# Interface edits in a minibinder designed against aralkylamine N-acetyltransferase

Target, aralkylamine N-acetyltransferase: MEYGPIPSSKFTDVIHHLRHNFPDEPLNASVGLCVHGKPCELLEHHDLQTLEDGLSIMAVESTTGEIAGVALNGIARRGDVEKALEEMKSIDNIKYQRIFGLLNNVNKSIDLFTKYNVDKIFELRILSVDSRFRGRGIAKELFLRSELIAEEHGFKLVKVDATSLFTQRAAECLGFITEKCVTYGDFKDENGRKIYDTKSPHDYYKVMTKVVSPKSNDG

Starting binder, 65 residues: QSTPETHLAIVQAKLAQGELYTEEQKAALRTMIPRLKAIIKKLKNGQTEGVIQDYLRVLEMLGPI

Predicted starting complex, target first:
């Protein structure tokens, strides 16, 4: 298994990997925004913007060249959440609004830039492993290497939107702390029905952070 | 709450409702039972080396099921 950066020549392959594997993500699966093997243009646009930041990493099977997993990492700046919430007003897709409304509204409730005295935050936005490669420790390795990339690129704070129990436990093992925790089951529509009916054991969405030691350019 | 014991119970409950799962999903669930039992035994004995990694690997497999 070879781990490395995602060059622009690989962006299409990453999007195809996500079409087949991201629908398994527990928050998505509860809402149904992304369906196996089908394009999800709104999310894919967001993914391409994240890939353009140049901080993302892939795991490639050495003999086949196949993408086994990816971590899509982006840069968050002050005002980005408010801008995303404003842009959502013009998006006529209830499933997209439910997912990104949750993420953006929870993150709006926390001013991490002021709390940590930073002007940029490294965000692990997507962690995805192909179903044939799961259970081998690839996702944890991608997570760990993403933290190292953040240090190498001068970031002081890493943030993850931990939507699955796996991501929450992996982040805890890597020394992340919980900034905010919400229970999926507490969110109801106008008829009193659950909006995010996630499968067991995925009960919580957590915003989690770690203070990291940025690397000097002279080293 | 989120303990290896709780996840063992979840895996066993999913297999008891086996009509809801594919043969591949059921096969994966069956492999998790002895792994979770071994993790629980090691933690009760105070053994932590490698246990967290095994637990994370089980959670990665269980998550999409």
């Amino acid at each position: 298994m070879e781990y490395g950066p995602i060059p622009s020549s690989k962006f299409t392959d990453v999007i195809h990997h996500l079409r087949h594997n991201f629908p398994d993500e527990p928050l998505n699966a509860s809402v149904g925004l992304c369906v196996h093997g089908k394009p999800c243009e709104l999310l894919e646009h967001h993914d391409l913007q994240t890939l353009e930041d140049g901080l993302s990493i892939m795991a490639v099977e050495s003999t086949t060249g196949e993408i086994a997993g990816v971590a899509l990492n982006g840069i968050a700046r002050r005002g980005d959440v408010e801008k995303a919430l404003e842009e959502m007003k013009s998006i006529d897709n209830i499933k997209y609004q439910r997912i990104f409304g949750l993420l953006n509204n929870v993150n709006k409730s926390i001013d991490l830039f002021t709390k940590y005295n930073v002007d940029k935050i490294f965000e692990l936005r997507i962690l995805s492993v192909d179903s044939r490669f799961r259970g081998r420790g690839i996702a944890k390795e991608l997570f760990l290497r993403s933290e190292l990339i953040a240090e190498e690129h001068g970031f002081k704070l890493v943030k993850v939107d931990a939507t699955s129990l796996f991501t929450q436990r992996a982040a805890e093992c890597l020394g992340f702390i919980t900034e905010k925790c919400v229970t999926y089951g507490d969110f109801k529509d106008e008829n009193g029905r659950k909006i995010y009916d996630t499968k067991s054991p995925h009960d919580y969405y957590k915003v989690m952070t770690k203070v990291v030691s940025p690397k000097s350019n002279d080293g | 709450q989120s303990t290896p014991e709780t996840h063992l119970a979840i895996v066993q409950a999913k297999l008891a409702q086996g009509e809801l799962y594919t043969e591949e999903q059921k096969a994966a669930l069956r492999t998790m039972i002895p792994r979770l039992k071994a993790i629980i035994k090691k933690l009760k004995n105070g053994q932590t080396e490698g246990v967290i990694q095994d637990y994370l690997r089980v959670l990665e497999m269980l998550g999409p099921i």

The target site comprises a helical patch (L165, F166, R169, A170, C173), a basic, glycine-containing loop (R134 to G137) with K140 just beyond it, and a second loop (K199 to H202). Target D24 lies alongside. The binder lays helix 3 across this surface, while helix 1 reaches target L165, S200 and P201.

All structures and binding effects described here are computed predictions, not measurements. Each step edits the binder and is compared with the reference, meaning the best design so far. Edits carry forward only where stated.

Step 1. After E60R, the predicted affinity is lower. Binder E60, in helix 3, rests against target R134 and F166 and hydrogen-bonds to the backbone of target G135. The variant cannot be placed reliably, but a positive charge plausibly suits this basic neighborhood poorly.

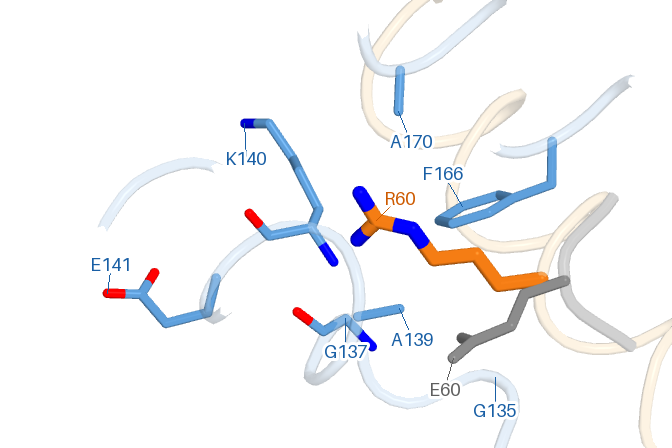
E60R laid onto the reference pose near target G135, K140 and F166, with the old side chain gray, the new one orange and target residues blue. Each close-up shows one of several predicted models, with close polar atoms joined by dashes; the text follows the consensus of the predictions, so the two can differ.

Step 2. The L62A variant is predicted to associate about as readily as the reference. Binder L62, late in helix 3, contacts target P201. Its bulk may be dispensable, although the variant's binding geometry is too uncertain to show what alanine does.

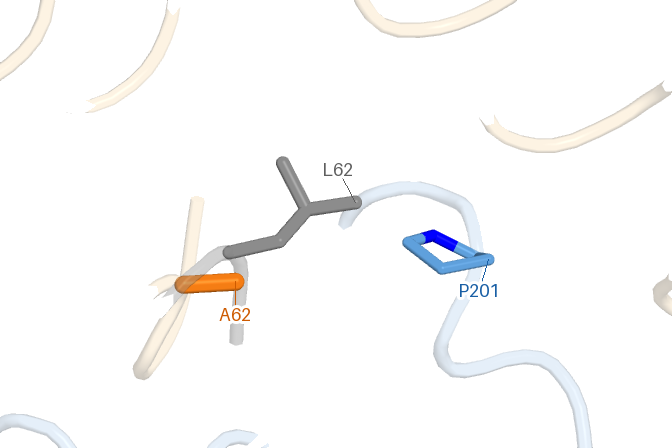
L62A beside target P201.

Step 3. With T3E, the binder is expected to bind far more tightly. Binder T3, in helix 1, has no consistent partner, whereas glutamate forms a salt bridge with target R169. Binder L56 also gains contact with target K140. The new charge pair is the likeliest source of the gain, and this variant becomes the reference.

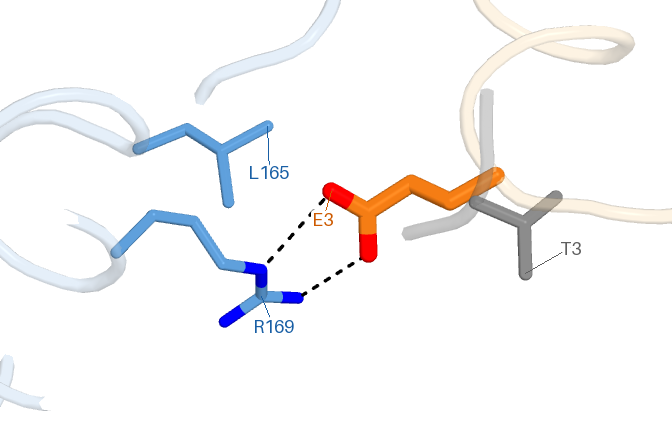
T3E with target L165 and R169.

Step 4. After H7I and P64S together, computed binding deteriorates sharply. Binder H7, in helix 1, lies against target L165 and P201, and binder P64, in the C-terminal tail, meets target D24 and R134. No dependable pose emerges for the variant, and the loss cannot be assigned to either edit.

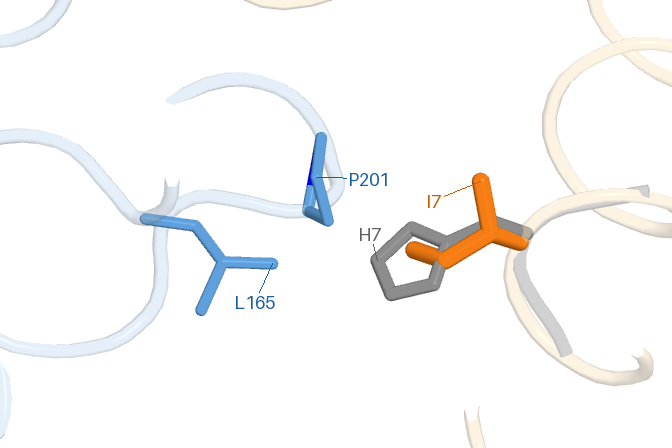
H7I laid onto the reference pose beside target L165 and P201.

Step 5. After E24D, the predicted affinity is about the same. Binder E24, in helix 2, only grazes target S131, and the shorter aspartate makes no lasting contact, which suggests a peripheral position. Binder Q53 also loses its hydrogen bond and packing with target K140, at no evident cost.

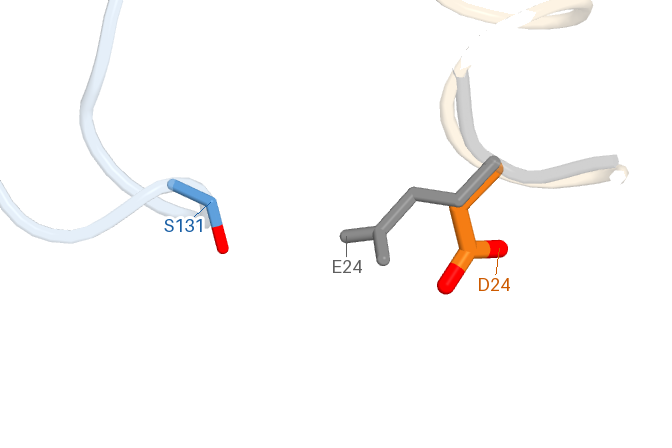
E24D near target S131.

Step 6. The Q53M variant is modelled to associate about as readily as the reference. Binder Q53, in helix 3, both touches and hydrogen-bonds to target K140, while methionine keeps only the packing. The neutral hydrogen bond therefore seems to add little, or nonpolar contact makes up for it.

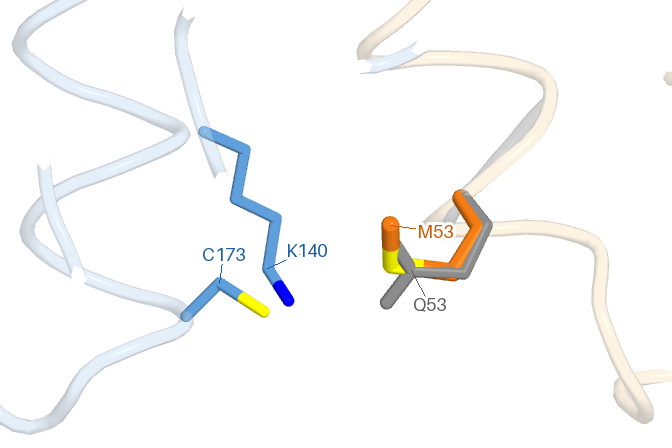
Q53M with target K140 and C173.

Step 7. With R57N, the binder is predicted to bind more tightly. Binder R57, in helix 3, leans on target G135 and R136. Asparagine keeps the glycine contact and hydrogen-bonds to the backbone of target G135 and G137. A short, neutral amide probably suits this exposed backbone better than another arginine beside a basic loop. Binder Q53 loses packing with target K140, and binder E60 loses a hydrogen bond to the backbone of target A139. R57N joins T3E in the reference.

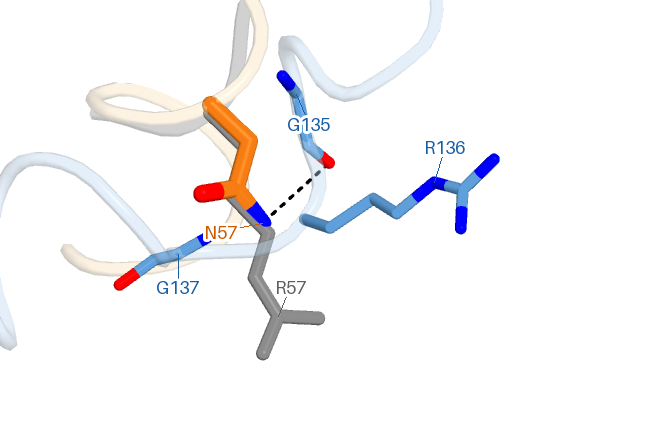
R57N with target G135, R136 and G137.

Step 8. After K14N and I65M, predicted binding deteriorates greatly. Binder K14, in helix 1, hydrogen-bonds to the backbone of target S200, a link that asparagine does not keep. Terminal binder I65 only brushes target K199, whereas methionine settles against target L127 and F166. Binder R35 and E60 gain contacts with the target's glycine-containing loop, but binder I10, M61 and G63 lose theirs with target P201, R134 and H202, respectively. This suggests a shifted pose, for which either edit could be responsible.

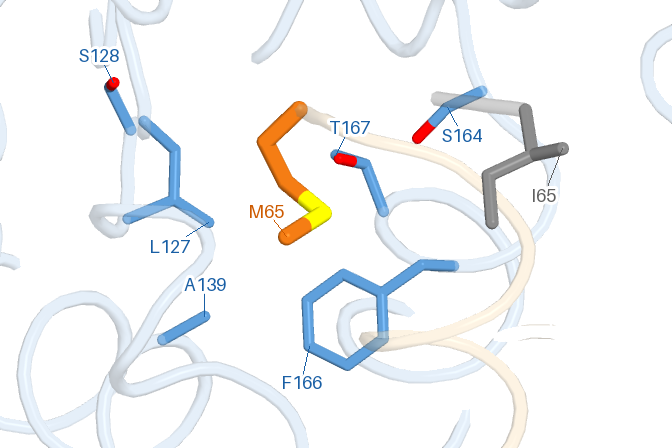
I65M near target L127 and F166, with the old binder laid onto the new pose.

Step 9. After L59E and P64D, the computed affinity is much lower. Binder L59, in helix 3, nestles against target L165, F166 and R169, and binder P64 touches target D24 and R134. The variant has no trustworthy pose. Burying a carboxylate on a hydrophobic patch and placing another near target D24 could both be costly, but the effects are not separated.

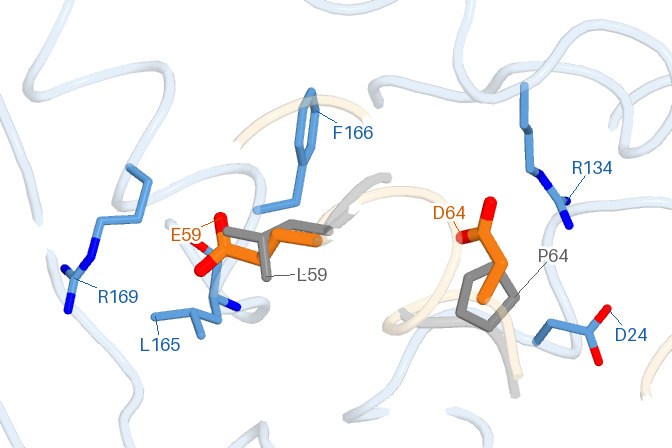
L59E and P64D laid onto the reference pose with target D24, R134, L165, F166 and R169.

Step 10. The L56I variant is expected to associate less readily than the reference. Binder L56, in helix 3, contacts target K140, F166, R169, A170 and C173, and isoleucine retains all but the lysine. Since the two side chains are isomers, shape probably matters: branching next to the backbone may fit this surface less well.

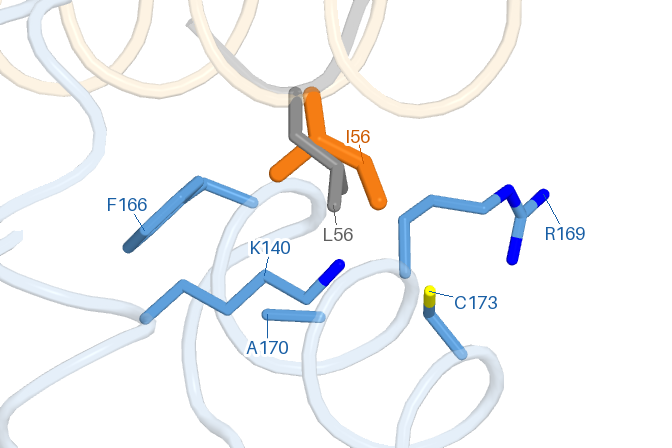
L56I among target K140, F166, R169, A170 and C173.

Step 11. With H7W, the binder is predicted to bind more loosely. Tryptophan touches target L165 and P201, as histidine does. However, binder I10 loses target S200 and P201, and binder K14 loses its hydrogen bond to target S200. The larger ring may push helix 1 away from this loop.

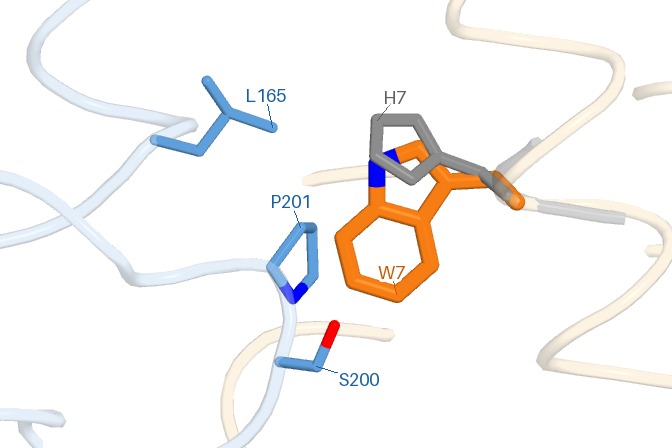
H7W with target L165, S200 and P201.

Step 12. After P64G, modelled binding deteriorates. Binder P64 sits against target D24 and R134, which glycine scarcely reaches, and the backbone hydrogen bond between binder G63 and target H202 disappears. Proline likely supplies both a contact surface and rigidity that holds the tail in place.

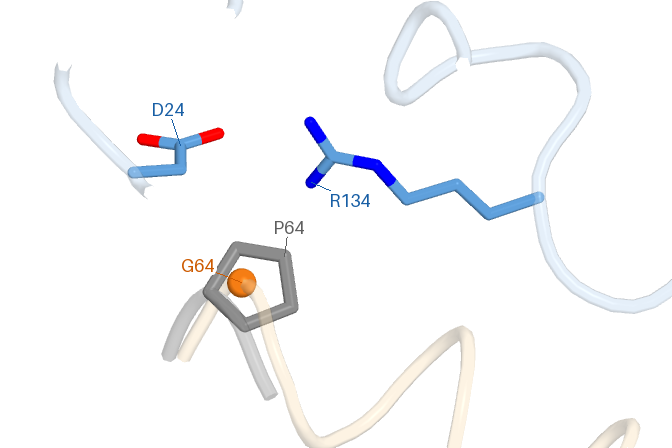
P64G with target D24 and R134.

Step 13. After H7I and Q53D, the predicted affinity is much higher. At binder position 53, aspartate turns a hydrogen bond with target K140 into a salt bridge. At position 7, isoleucine keeps target P201 but gives up target L165, which binder E3 now contacts. The charge pair is an attractive explanation, but neither edit is tested alone. The result does show that isoleucine 7, also present in step 4, can be accommodated. Both edits enter the reference.

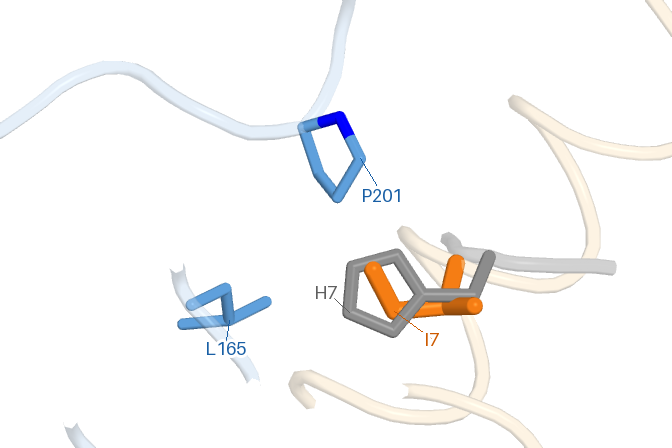
H7I with target L165 and P201.

Step 14. The L62K variant is computed to associate far less readily than the reference. Lysine still touches target P201, and binder E60 gains a hydrogen bond to the backbone of target A139. However, binder M61 loses target R134, and binder G63 loses its bond to target H202. Because alanine appears tolerated in step 2, the long, charged side chain is a likelier cause than the absence of leucine.

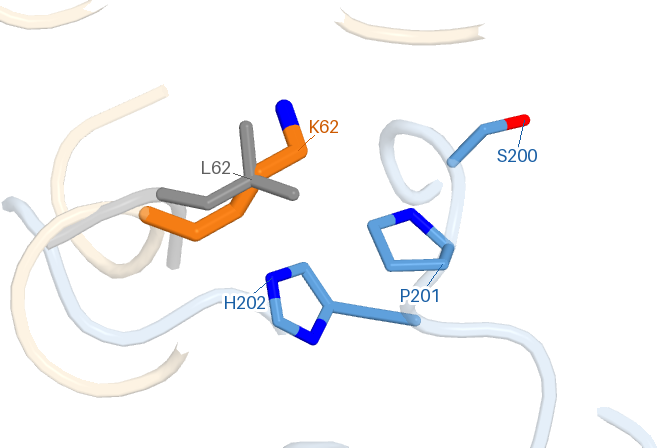
L62K with target S200, P201 and H202.

Step 15. With L59F, the binder is expected to bind far more loosely. Phenylalanine meets target L165, F166 and R169, just as leucine does. Binder E3 loses target L165, while binder E60 gains a hydrogen bond to the backbone of target A139. These small changes do not explain so large a loss, though crowding by the ring is possible.

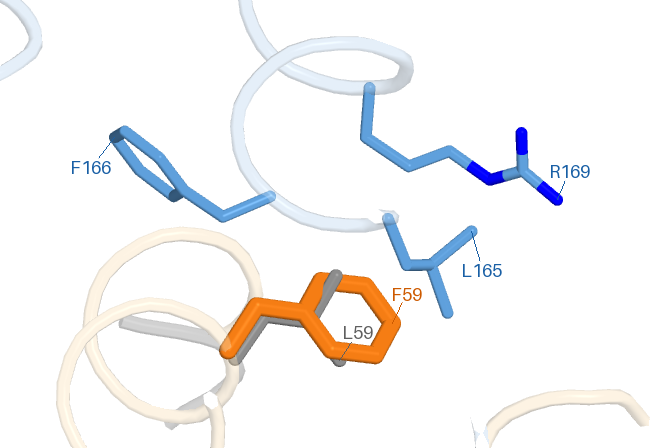
L59F with target L165, F166 and R169.

Step 16. After I10N, predicted binding remains comparable. Binder I10, in helix 1, rests on target S200 and P201, whereas asparagine hydrogen-bonds to that serine. The backbone of binder P64 gains a hydrogen bond to target K199, and binder M61 loses target R134. The polar gains seem to offset the lost packing.

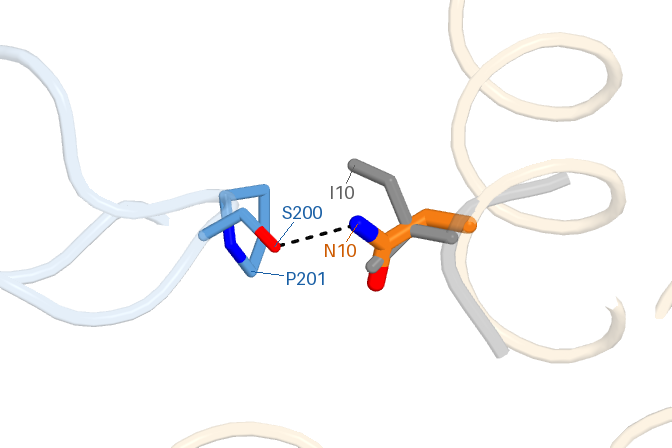
I10N with target S200 and P201.

Step 17. After G63Q, the computed affinity is about the same. Binder G63 ends helix 3 with a backbone hydrogen bond to target H202. Glutamine keeps it, contacts target P26, S164, F166 and H202, and hydrogen-bonds to that serine. The added contacts bring no clear benefit, perhaps because ordering and desolvating the side chain cancels them.

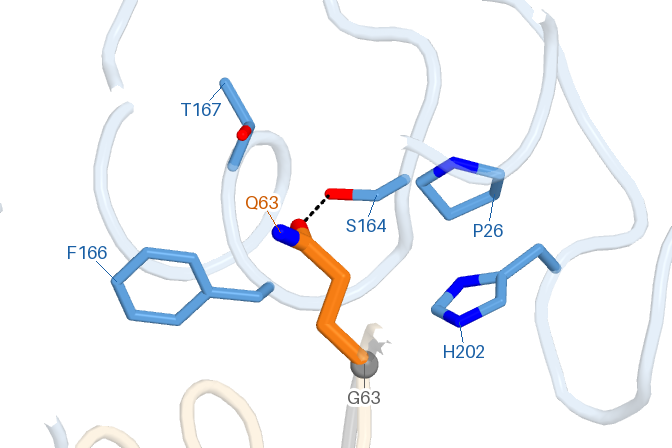
G63Q with target P26, S164, F166 and H202.

The best design overall is that of step 13. It carries T3E, H7I, Q53D and R57N and is predicted to bind far more tightly than the start, with a confidently modelled interface.

Final binder: QSEPETILAIVQAKLAQGELYTEEQKAALRTMIPRLKAIIKKLKNGQTEGVIDDYLNVLEMLGPI

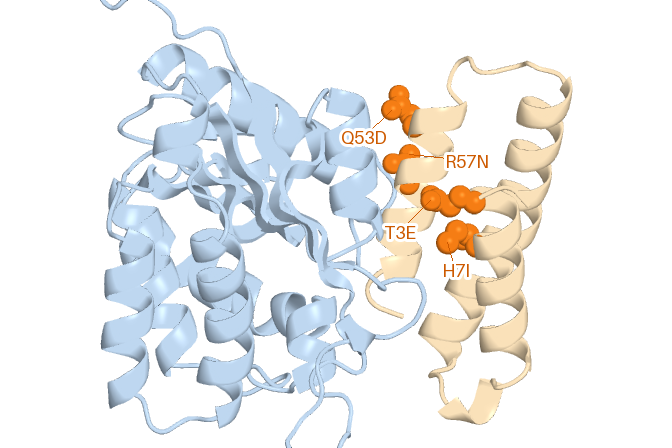
The final complex, with the target pale blue, the binder pale orange and the side chains changed by T3E, H7I, Q53D and R57N as orange spheres.

Against this target, the predictions favor a closely fitted hydrophobic center flanked by acidic side chains. Binder positions 56 and 59 cover the target's helical patch and favor leucine. Binder E3 and D53 pair with target R169 and K140, and binder E60 lies against target R134. A short amide at binder position 57 engages the backbone of target G135 and G137, and proline at 64 appears to steady the tail. The best design also has binder I7 on target P201 and binder K14 bonded to target S200, although neither contribution is isolated. Binder positions 10, 24 and 63 tolerate the replacements tried.

The predictions disfavor arginine at binder positions 57 and 60, lysine at 62, tryptophan at 7, phenylalanine at 59, isoleucine at 56 and glycine at 64. They also disfavor the pairs H7I with P64S, K14N with I65M, and L59E with P64D. Matching the site's charge and shape appears to count for more than simply adding contacts.